# A nanobody against a Chloroflexota repeat protein

The surface covered by this nanobody was a patch of short strands and loops, rich in small and aliphatic residues. It belonged to a secreted repeat protein with a Y-X4-D motif from a Chloroflexota bacterium. All structures and changes in binding described here were computed, not measured.

Target sequence: MGTLLVAASNGHTLYTFNSDTLGVSNCKSGCSSTWPPLSVPAGVTPSGGAGVTGPLGTITRDDGSLQVTYKGLPLYFFHGDSKPGDTNGNYTGWKLVKP

Starting nanobody: QVQLQESGGGLVQPGGSLRLSCSASGSSLRIFLMGWYRQALGKQRELVANIFDNGRPYYIDSVKGRFTISRDNAKNMVYLQMNSLKPEDTAVYFCNALPLIYIPGGGGGGYWGQGTQVTVSS

Computed backbone of the complex, before any changes:
Amino acid sequence: MGTLLVAASNGHTLYTFNSDTLGVSNCKSGCSSTWPPLSVPAGVTPSGGAGVTGPLGTITRDDGSLQVTYKGLPLYFFHGDSKPGDTNGNYTGWKLVKP
Amino acid sequence: QVQLQESGGGLVQPGGSLRLSCSASGSSLRIFLMGWYRQALGKQRELVANIFDNGRPYYIDSVKGRFTISRDNAKNMVYLQMNSLKPEDTAVYFCNALPLIYIPGGGGGGYWGQGTQVTVSS
């Protein structure tokens, strides 16, 4: 399966959307219900554990929430993942996030 | 910067109980995977328990049913309730805060406390 990045909040797999561009989420409204953004509270700087060497940042979504980016790409969960280790969001158009 | 401070260690008889506390300063714990690790004399540091932001815990087999990890994000506190203590539980216990995004099963990283000694002896 290779080395994958996961969220510390719930241990779930992270994905990027192939239609996104650097700093721009194109997964809005109904898309984000199926693919929830990885969010941080205002004032929190994203950080990564050992081996997470790519740049981390945030973008502001239309609702004002802050979505985490990795190497400039917005990060998402998949609604169909129920537990750590699930990779059920590995569909055409979506990629698992590697270091 | 996150700084972690453990407390609550001490000397206890077999079968006894201790409650370890970990307080954080410098940042909210809300987005971290929190954990307790321990290191016995002459051994490598090992995971004891983790707790996700949503409250879901994980325990190694040797402590299941005896130890309970909990967190209070509003107070920036993590706890380890240790019951039915055995001499094998003797170790320095460390609090750990693993950042927002991590590699499962990878090396450590993140922030560590200085440790608190737990000694289980008659």
């Amino acid at each position: 399966m290779g080395t994958l990045l996961v969220a510390a909040s719930n241990g779930h797999t992270l994905y990027t959307f192939n239609s996104d561009t650097l700093g721009v989420s194109n997964c809005k409204s109904g898309c984000s219900s199926t693919w929830p953004p990885l969010s941080v509270p205002a004032g929190v700087t994203p950080s990564g554990g050992a081996g997470v060497t790519g740049p981390l940042g945030t973008i502001t979504r239309d609702d004002g929430s802050l979505q985490v980016t990795y190497k400039g790409l917005p990060l998402y969960f998949f609604h169909g993942d129920s537990k750590p280790g699930d990779t059920n969001g590995n569909y055409t158009g979506w990629k698992l996030v590697k270091p | 910067q996150v700084q972690l401070q453990e407390s609550g260690g001490g000397l206890v008889q077999p079968g006894g109980s201790l409650r370890l506390s970990c307080s954080a300063s410098g940042s909210s714990l809300r987005i971290f995977l929190m954990g307790w690790y321990r290191q016995a004399l002459g051994k490598q540091r090992e995971l004891v328990a983790n707790i996700f932001d949503n409250g879901r815990p994980y325990y190694i087999d040797s402590v299941k049913g005896r130890f309970t990890i909990s967190r209070d994000n509003a107070k920036n506190m993590v706890y380890l309730q240790m019951n039915s203590l055995k001499p094998e539980d003797t170790a320095v216990y460390f609090c750990n805060a693993l950042p927002l995004i991590y590699i499962p099963g990878g090396g450590g990283g993140g922030y560590w406390g200085q440790g608190t000694q737990v000694t289980v002896s008659s």

Numbering ran sequentially along each chain rather than by an antibody scheme, and residues are the binder's unless marked as the target's. At the start, L100, I101 and Y102 in CDR3 formed backbone hydrogen bonds with target V6, A8, S47 and G49, while CDR2 lay against target S9 to G11. This sequence was the first working design, the best so far on which each set of replacements was made. A set was kept only if it improved predicted binding.

## CDR3 and its neighbouring loops

Design 1, with L33I and G109A, was computed as negative for binding against the starting design. L33 in CDR1 had rested on target A8, while G109 in CDR3 had no lasting contact. The variant could not be placed reliably, so its contacts offered no explanation.

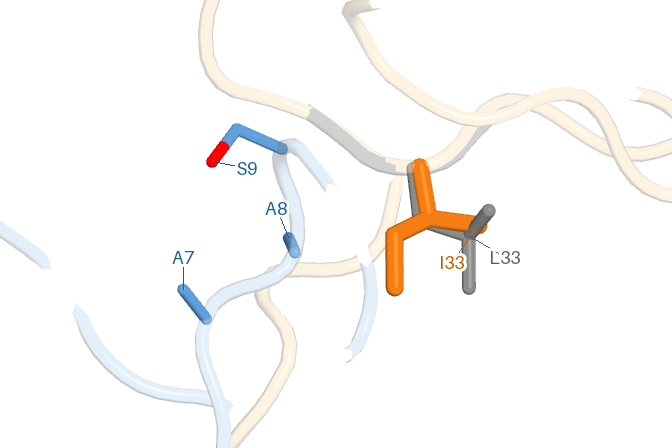
L33I is overlaid on the earlier design's pose beside target A7, A8 and S9, with the old side chain in gray, the new one in orange and the target's residues in blue. Dashes in these pictures mark polar contacts in a single prediction; the description keeps to bonds found in a majority of the models.

In design 2, L33M, I101L, Y102V and I103N were predicted to make the binder far less sticky, and no credible binding arrangement emerged. I103 had lain among target T3, L5, G51, V52 and P99. Asparagine may have suited that largely nonpolar site poorly, but the other replacements also altered contacting residues.

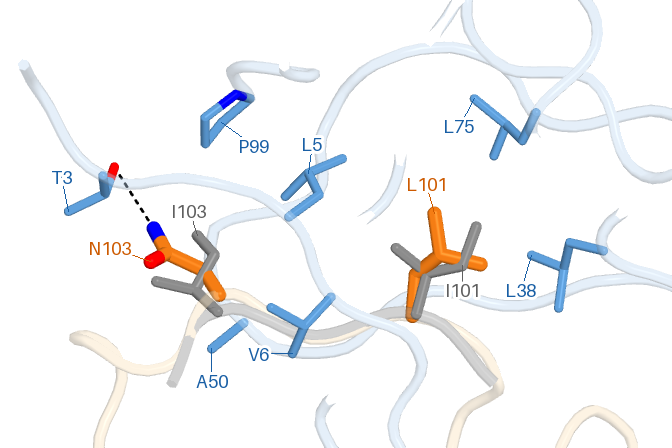
I101L and I103N are shown with target T3, L5, L38, L75 and P99.

In design 3, carrying L29F, F32N, F52W and I101L, predicted recognition of the target improved. In CDR1, F29 reached target G49, and N32 hydrogen-bonded to target T45 and S47, whereas F32 had only grazed target A8. Position 52 in CDR2 left target S9 to G11 for target V40, P41 and V44, a nonpolar surface that probably suited tryptophan's broad ring. L101 kept the backbone bonds but exchanged target L5, L14 and L38 for target L56, Y70 and L75. No replacement could be credited alone, and all four were carried forward.

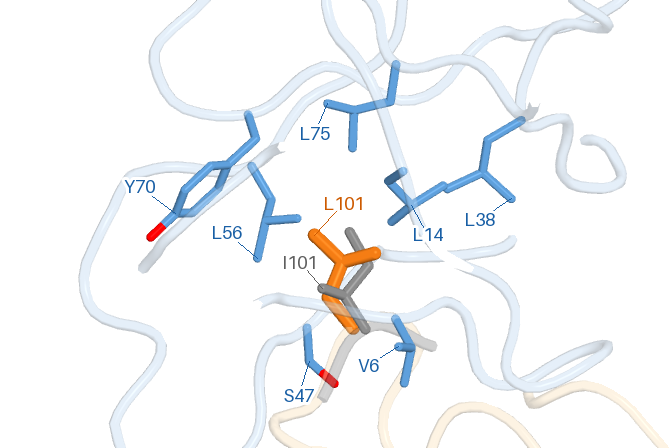
I101L is seen close up among target L14, L38, L56, Y70 and L75.

Design 4 combined F29L, L98M and P99K and was computed as strongly negative for binding. F29 had touched target G49, L98 target A8, and P99 target G48 and G49, but the variant had no dependable placement. Exchanging rigid proline for flexible, charged lysine may have unsettled CDR3.

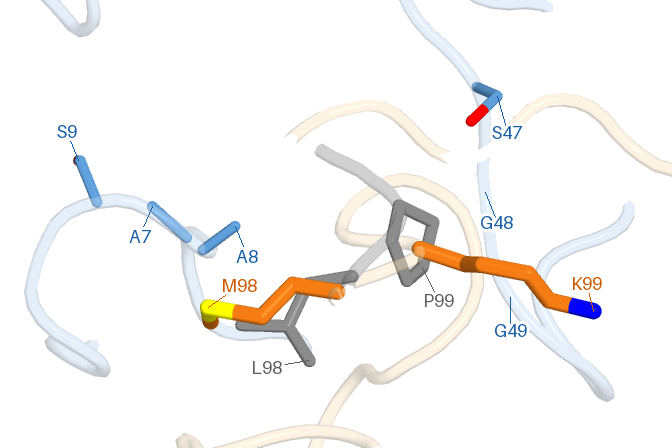
P99K and L98M are superimposed on the earlier design's pose near target A8, S47, G48 and G49.

In design 5, L100I, Y102T and P104R rendered the binder stickier in the prediction. I100 kept leucine's contacts and added target L38. T102 retained the backbone bond to target V6 while covering less surface than tyrosine. R104 gained a backbone bond to target L4, plausibly because arginine has the amide hydrogen that proline lacks. This became the working design.

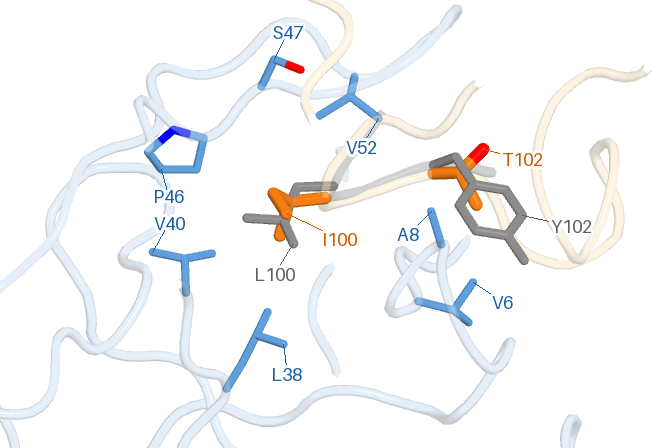
L100I and Y102T appear alongside target V6, A8, L38, V40 and P46.

## Position 103 and the target's chain ends

In design 6, with W52M and I103T, predicted recognition was far poorer than in the working design. M52 still met target P41 and V44, while T103 kept target T3 and G51 but lost target V52 and P99. I100 also parted from target V68. Reduced nonpolar burial was a possible cause, but neither replacement could be blamed alone.

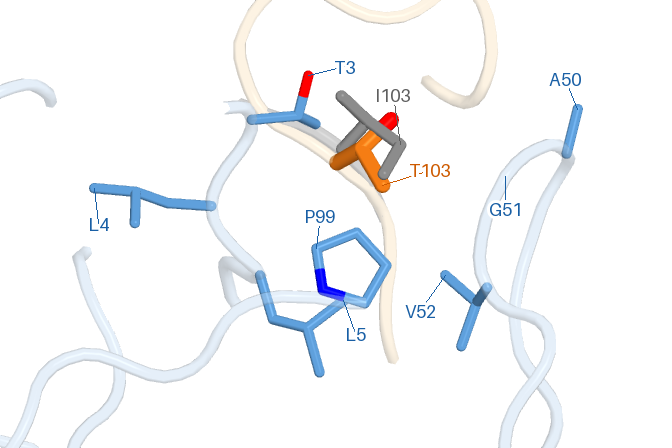
I103T is drawn with target T3, G51, V52 and P99.

Design 7, with W52M, T102N and I103T, was computed as strongly negative for binding. M52 and N102 kept their predecessors' partners, and T103 gained a hydrogen bond to the backbone of target A50. Elsewhere, L98 lost target A8 and I100 lost target L38. These modest shifts did not readily explain so large a fall.

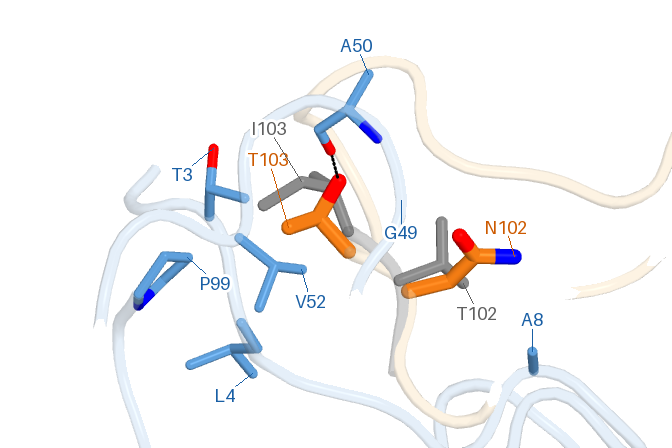
I103T and T102N are shown beside target T3, A8, A50 and P99.

In design 8, F29V, L101F and I103F were predicted to leave the binder much less sticky. Both new rings touched more of the target, but F101 lacked the backbone bond to target S47, and V29 gave up target G48 and G49. The bulkier side chains may have pushed CDR3 out of its backbone pairing, a cost that extra contacts need not repay.

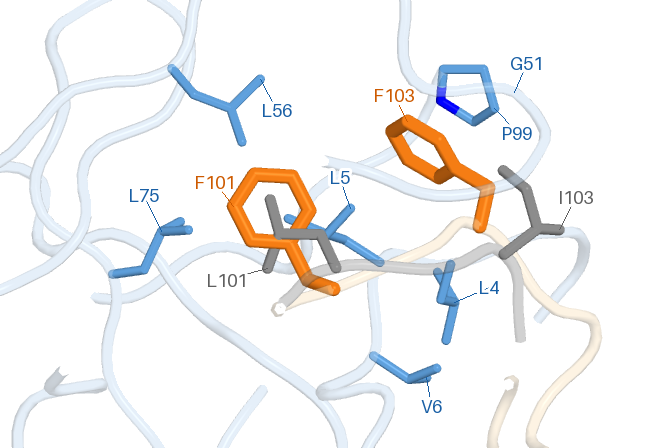
L101F and I103F are seen among target L5, G51, L56, L75 and P99.

In design 9, carrying I103T and Y111H, modelled recognition improved, and both replacements were kept. T103 traded contact with target V52 and P99 for a hydrogen bond to the backbone of target A50. Y111 had only brushed the target, and H111 made no persistent contact. W52 regained target V40. Since threonine was acceptable here, W52M became the likelier liability in designs 6 and 7, although it was never tested alone.

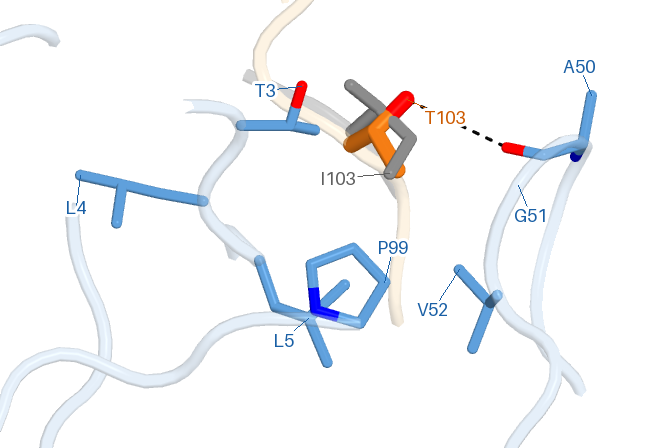
I103T appears with target T3, A50, G51, V52 and P99.

## The middle of CDR3

Design 10 introduced N32M, L98Q, P99V and L101N and was computed as strongly negative for binding against the new working design. No reliable complex emerged. Methionine could not reproduce the side-chain hydrogen bonding of N32, and asparagine probably suited the hydrophobic pocket of target V52, L56, Y70 and L75 less well than L101.

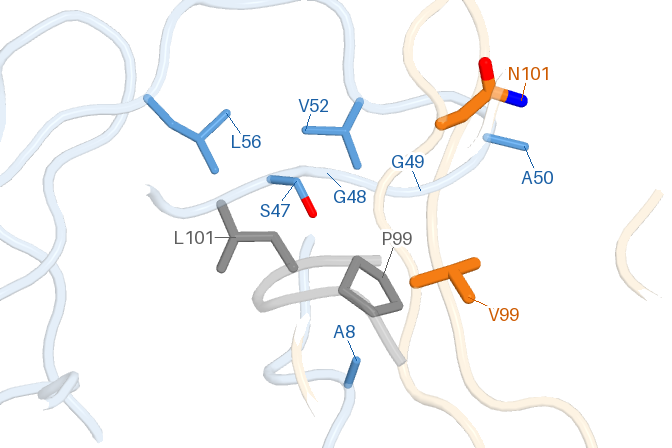
L101N and P99V are overlaid on the earlier design's pose with target A8, G48, G49, V52 and L56.

In design 11, I100P and L101K made the binder far less sticky in the prediction, leaving its placement uncertain. I100 had paired its backbone with target A8 and S47, and proline cannot donate a backbone hydrogen bond. Lysine would have brought a charge into the pocket occupied by L101. Either could have been damaging.

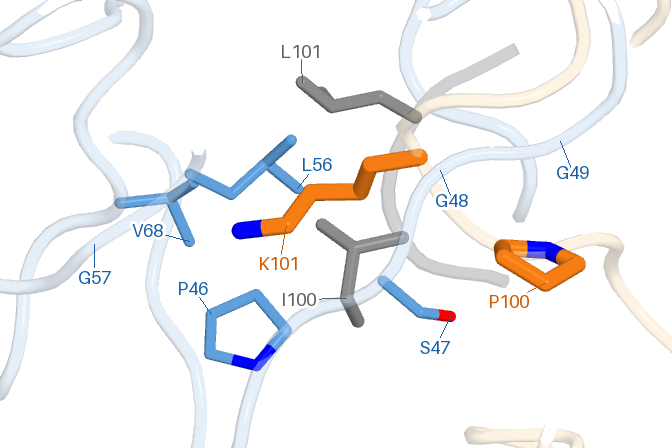
L101K and I100P are placed on the earlier design's pose near target P46, S47, G49, L56 and V68.

In design 12, with I100L and T102Y, predicted recognition was poorer. Both restored starting residues kept the backbone bonds, and Y102 added contact with target V6. Between them, however, L101 shifted from target Y70 and L75 toward target L5 and L14, suggesting that its neighbours influenced how it sat in the pocket.

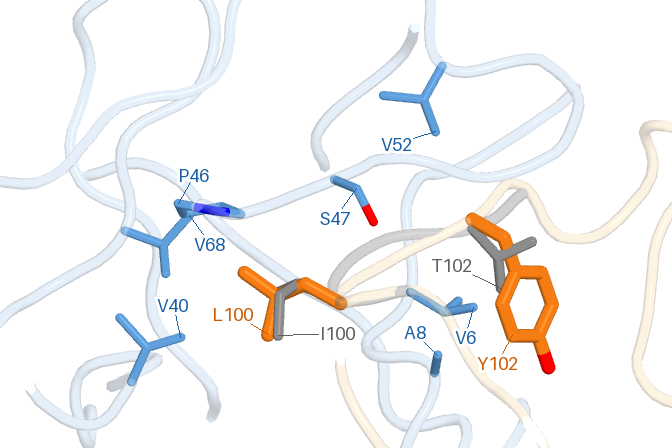
I100L and T102Y are drawn beside target V6, A8, V40, P46 and V68.

Design 13, with R30I, N54T, P99V and L101F, was computed as strongly negative for binding and gave no trustworthy arrangement. R30 had bonded through its backbone to target S47, N54 had bonded to the backbone of target A42, and P99 had lain against target A8, G48 and G49. Crowding by F101 was again possible, but could not be separated from the other changes.

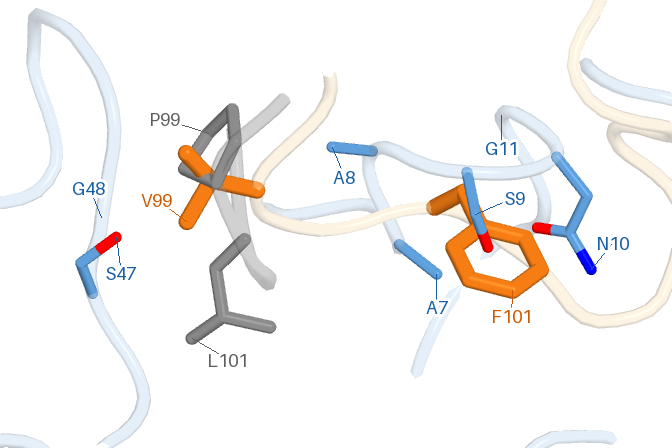
L101F and P99V are superimposed on the earlier design's pose with target A7 to G11, S47 and G48.

## The rim around position 104

In design 14, F29L, N54L, R104K and G108E were predicted to render the binder far less sticky, with no convincing placement. Lysine preserved the charge of R104, which had lain along target L4 and V6. Leucine could not supply the side-chain hydrogen bonding of N54, however, and glutamate may have constrained the glycine-rich end of CDR3.

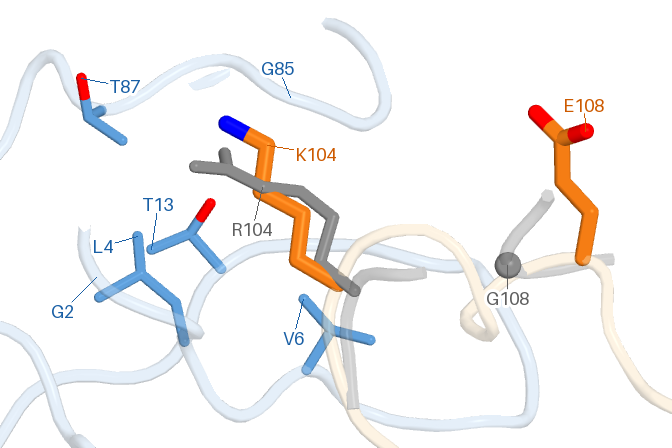
R104K and G108E are shown with target L4, V6, T13, G85 and T87.

In design 15, carrying R104Y and G108I, modelled recognition was poorer. Y104 kept the backbone bond to target L4, but its side chain left that residue and reached target P84 and G85. I108 found no stable partner, and N54 lost target V44. Either altered rim contacts or lost glycine flexibility could have been responsible.

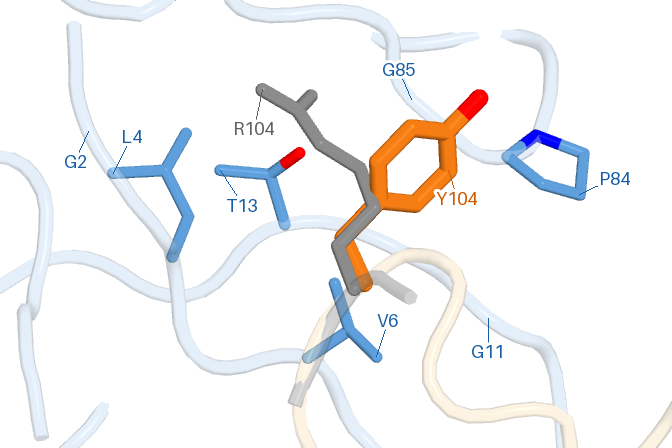
R104Y is seen close up beside target L4, V6, P84 and G85.

## The hydrophobic pockets and their flanks

Design 16, with R30V, L33I, L101R and T103N, was computed as strongly negative for binding. It could not be positioned with confidence. Arginine, like lysine earlier, would probably have been costly to bury in place of L101, and replacing T103 may have disturbed the bond to target A50.

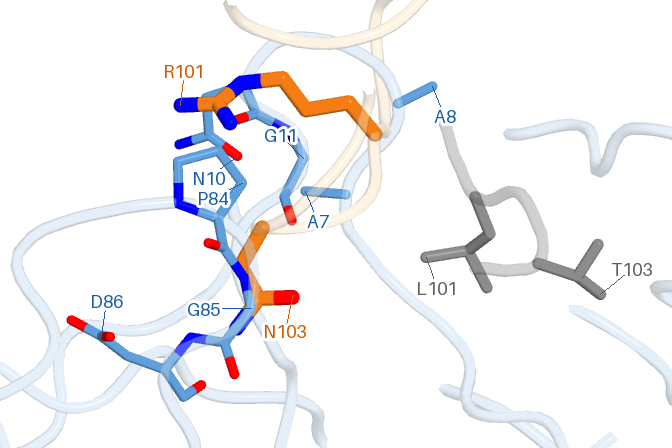
L101R and T103N are overlaid on the earlier design's pose with target A7, A8, N10, G11 and P84 to D86.

In design 17, W52F, I100L, L101I and T102Y left the binder less sticky in the prediction. The smaller F52 lost target V40, L100 lost target L38, and I101 returned to target L5, L14 and L38. Backbone bonds at positions 100 to 102 survived, which suggested that side-chain fit mattered beyond the pairing itself.

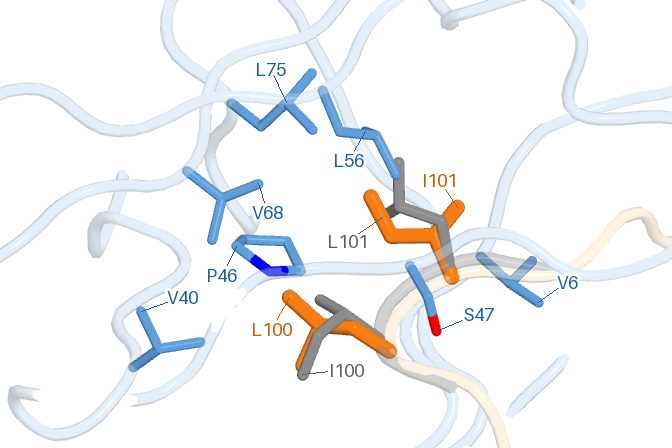
L101I and I100L appear among target V40, P46, L56, V68 and L75.

In design 18, with R30H, D53V, I100M and T103S, predicted recognition was far poorer, and no dependable complex was found. D53 had hardly met the target, whereas I100 had nestled among target L38, V40, P46 and V68. Flexible methionine may have filled that site less snugly, but the cause remained unresolved.

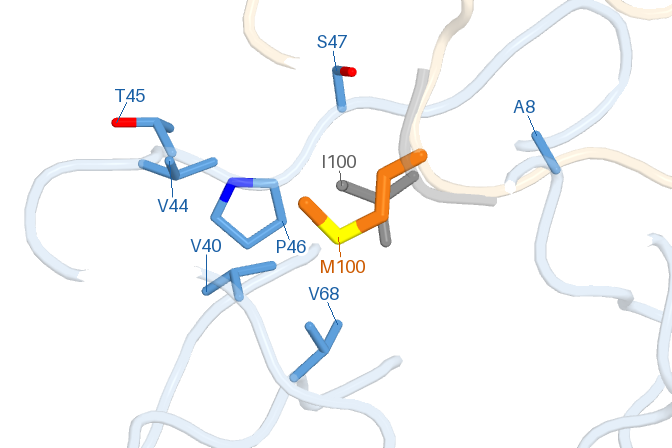
I100M is drawn with target A8, V40, P46, S47 and V68.

## The interface as a whole

Design 9 was the best overall, carrying L29F, F32N, F52W, L100I, I101L, Y102T, I103T, P104R and Y111H. Its predicted binding was far better than that of the starting design, and its interface was modelled with moderate confidence.

Final nanobody: QVQLQESGGGLVQPGGSLRLSCSASGSSFRINLMGWYRQALGKQRELVANIWDNGRPYYIDSVKGRFTISRDNAKNMVYLQMNSLKPEDTAVYFCNALPILTTRGGGGGGHWGQGTQVTVSS

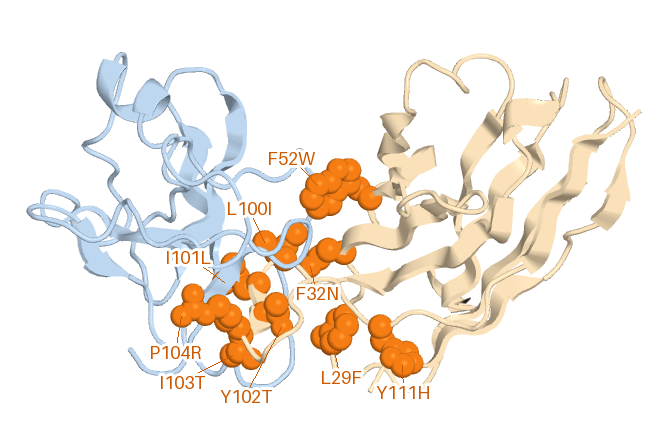
The whole final complex is shown with the target in pale blue, the binder in pale orange and the side chains that differ from the start as orange spheres.

The predictions favored a CDR3 whose positions 100 to 104 hydrogen-bonded to the target's backbone, along target L4 to A8 on one side and target S47 to A50 on the other. Within that stretch they favored branched aliphatic side chains, I100 and L101, for the hydrophobic pockets, small threonines at 102 and 103, and arginine at 104. Around it, they favored F29 and P99 against target G49, hydrogen-bonding asparagines at 32 and 54, and a large aromatic W52 over target V40, P41 and V44.

Because replacements always came in groups, the warnings were also inferences. The predictions argued against polar, charged or aromatic residues at 101, proline within the paired stretch, a smaller side chain at 52, and giving up P99 or G108.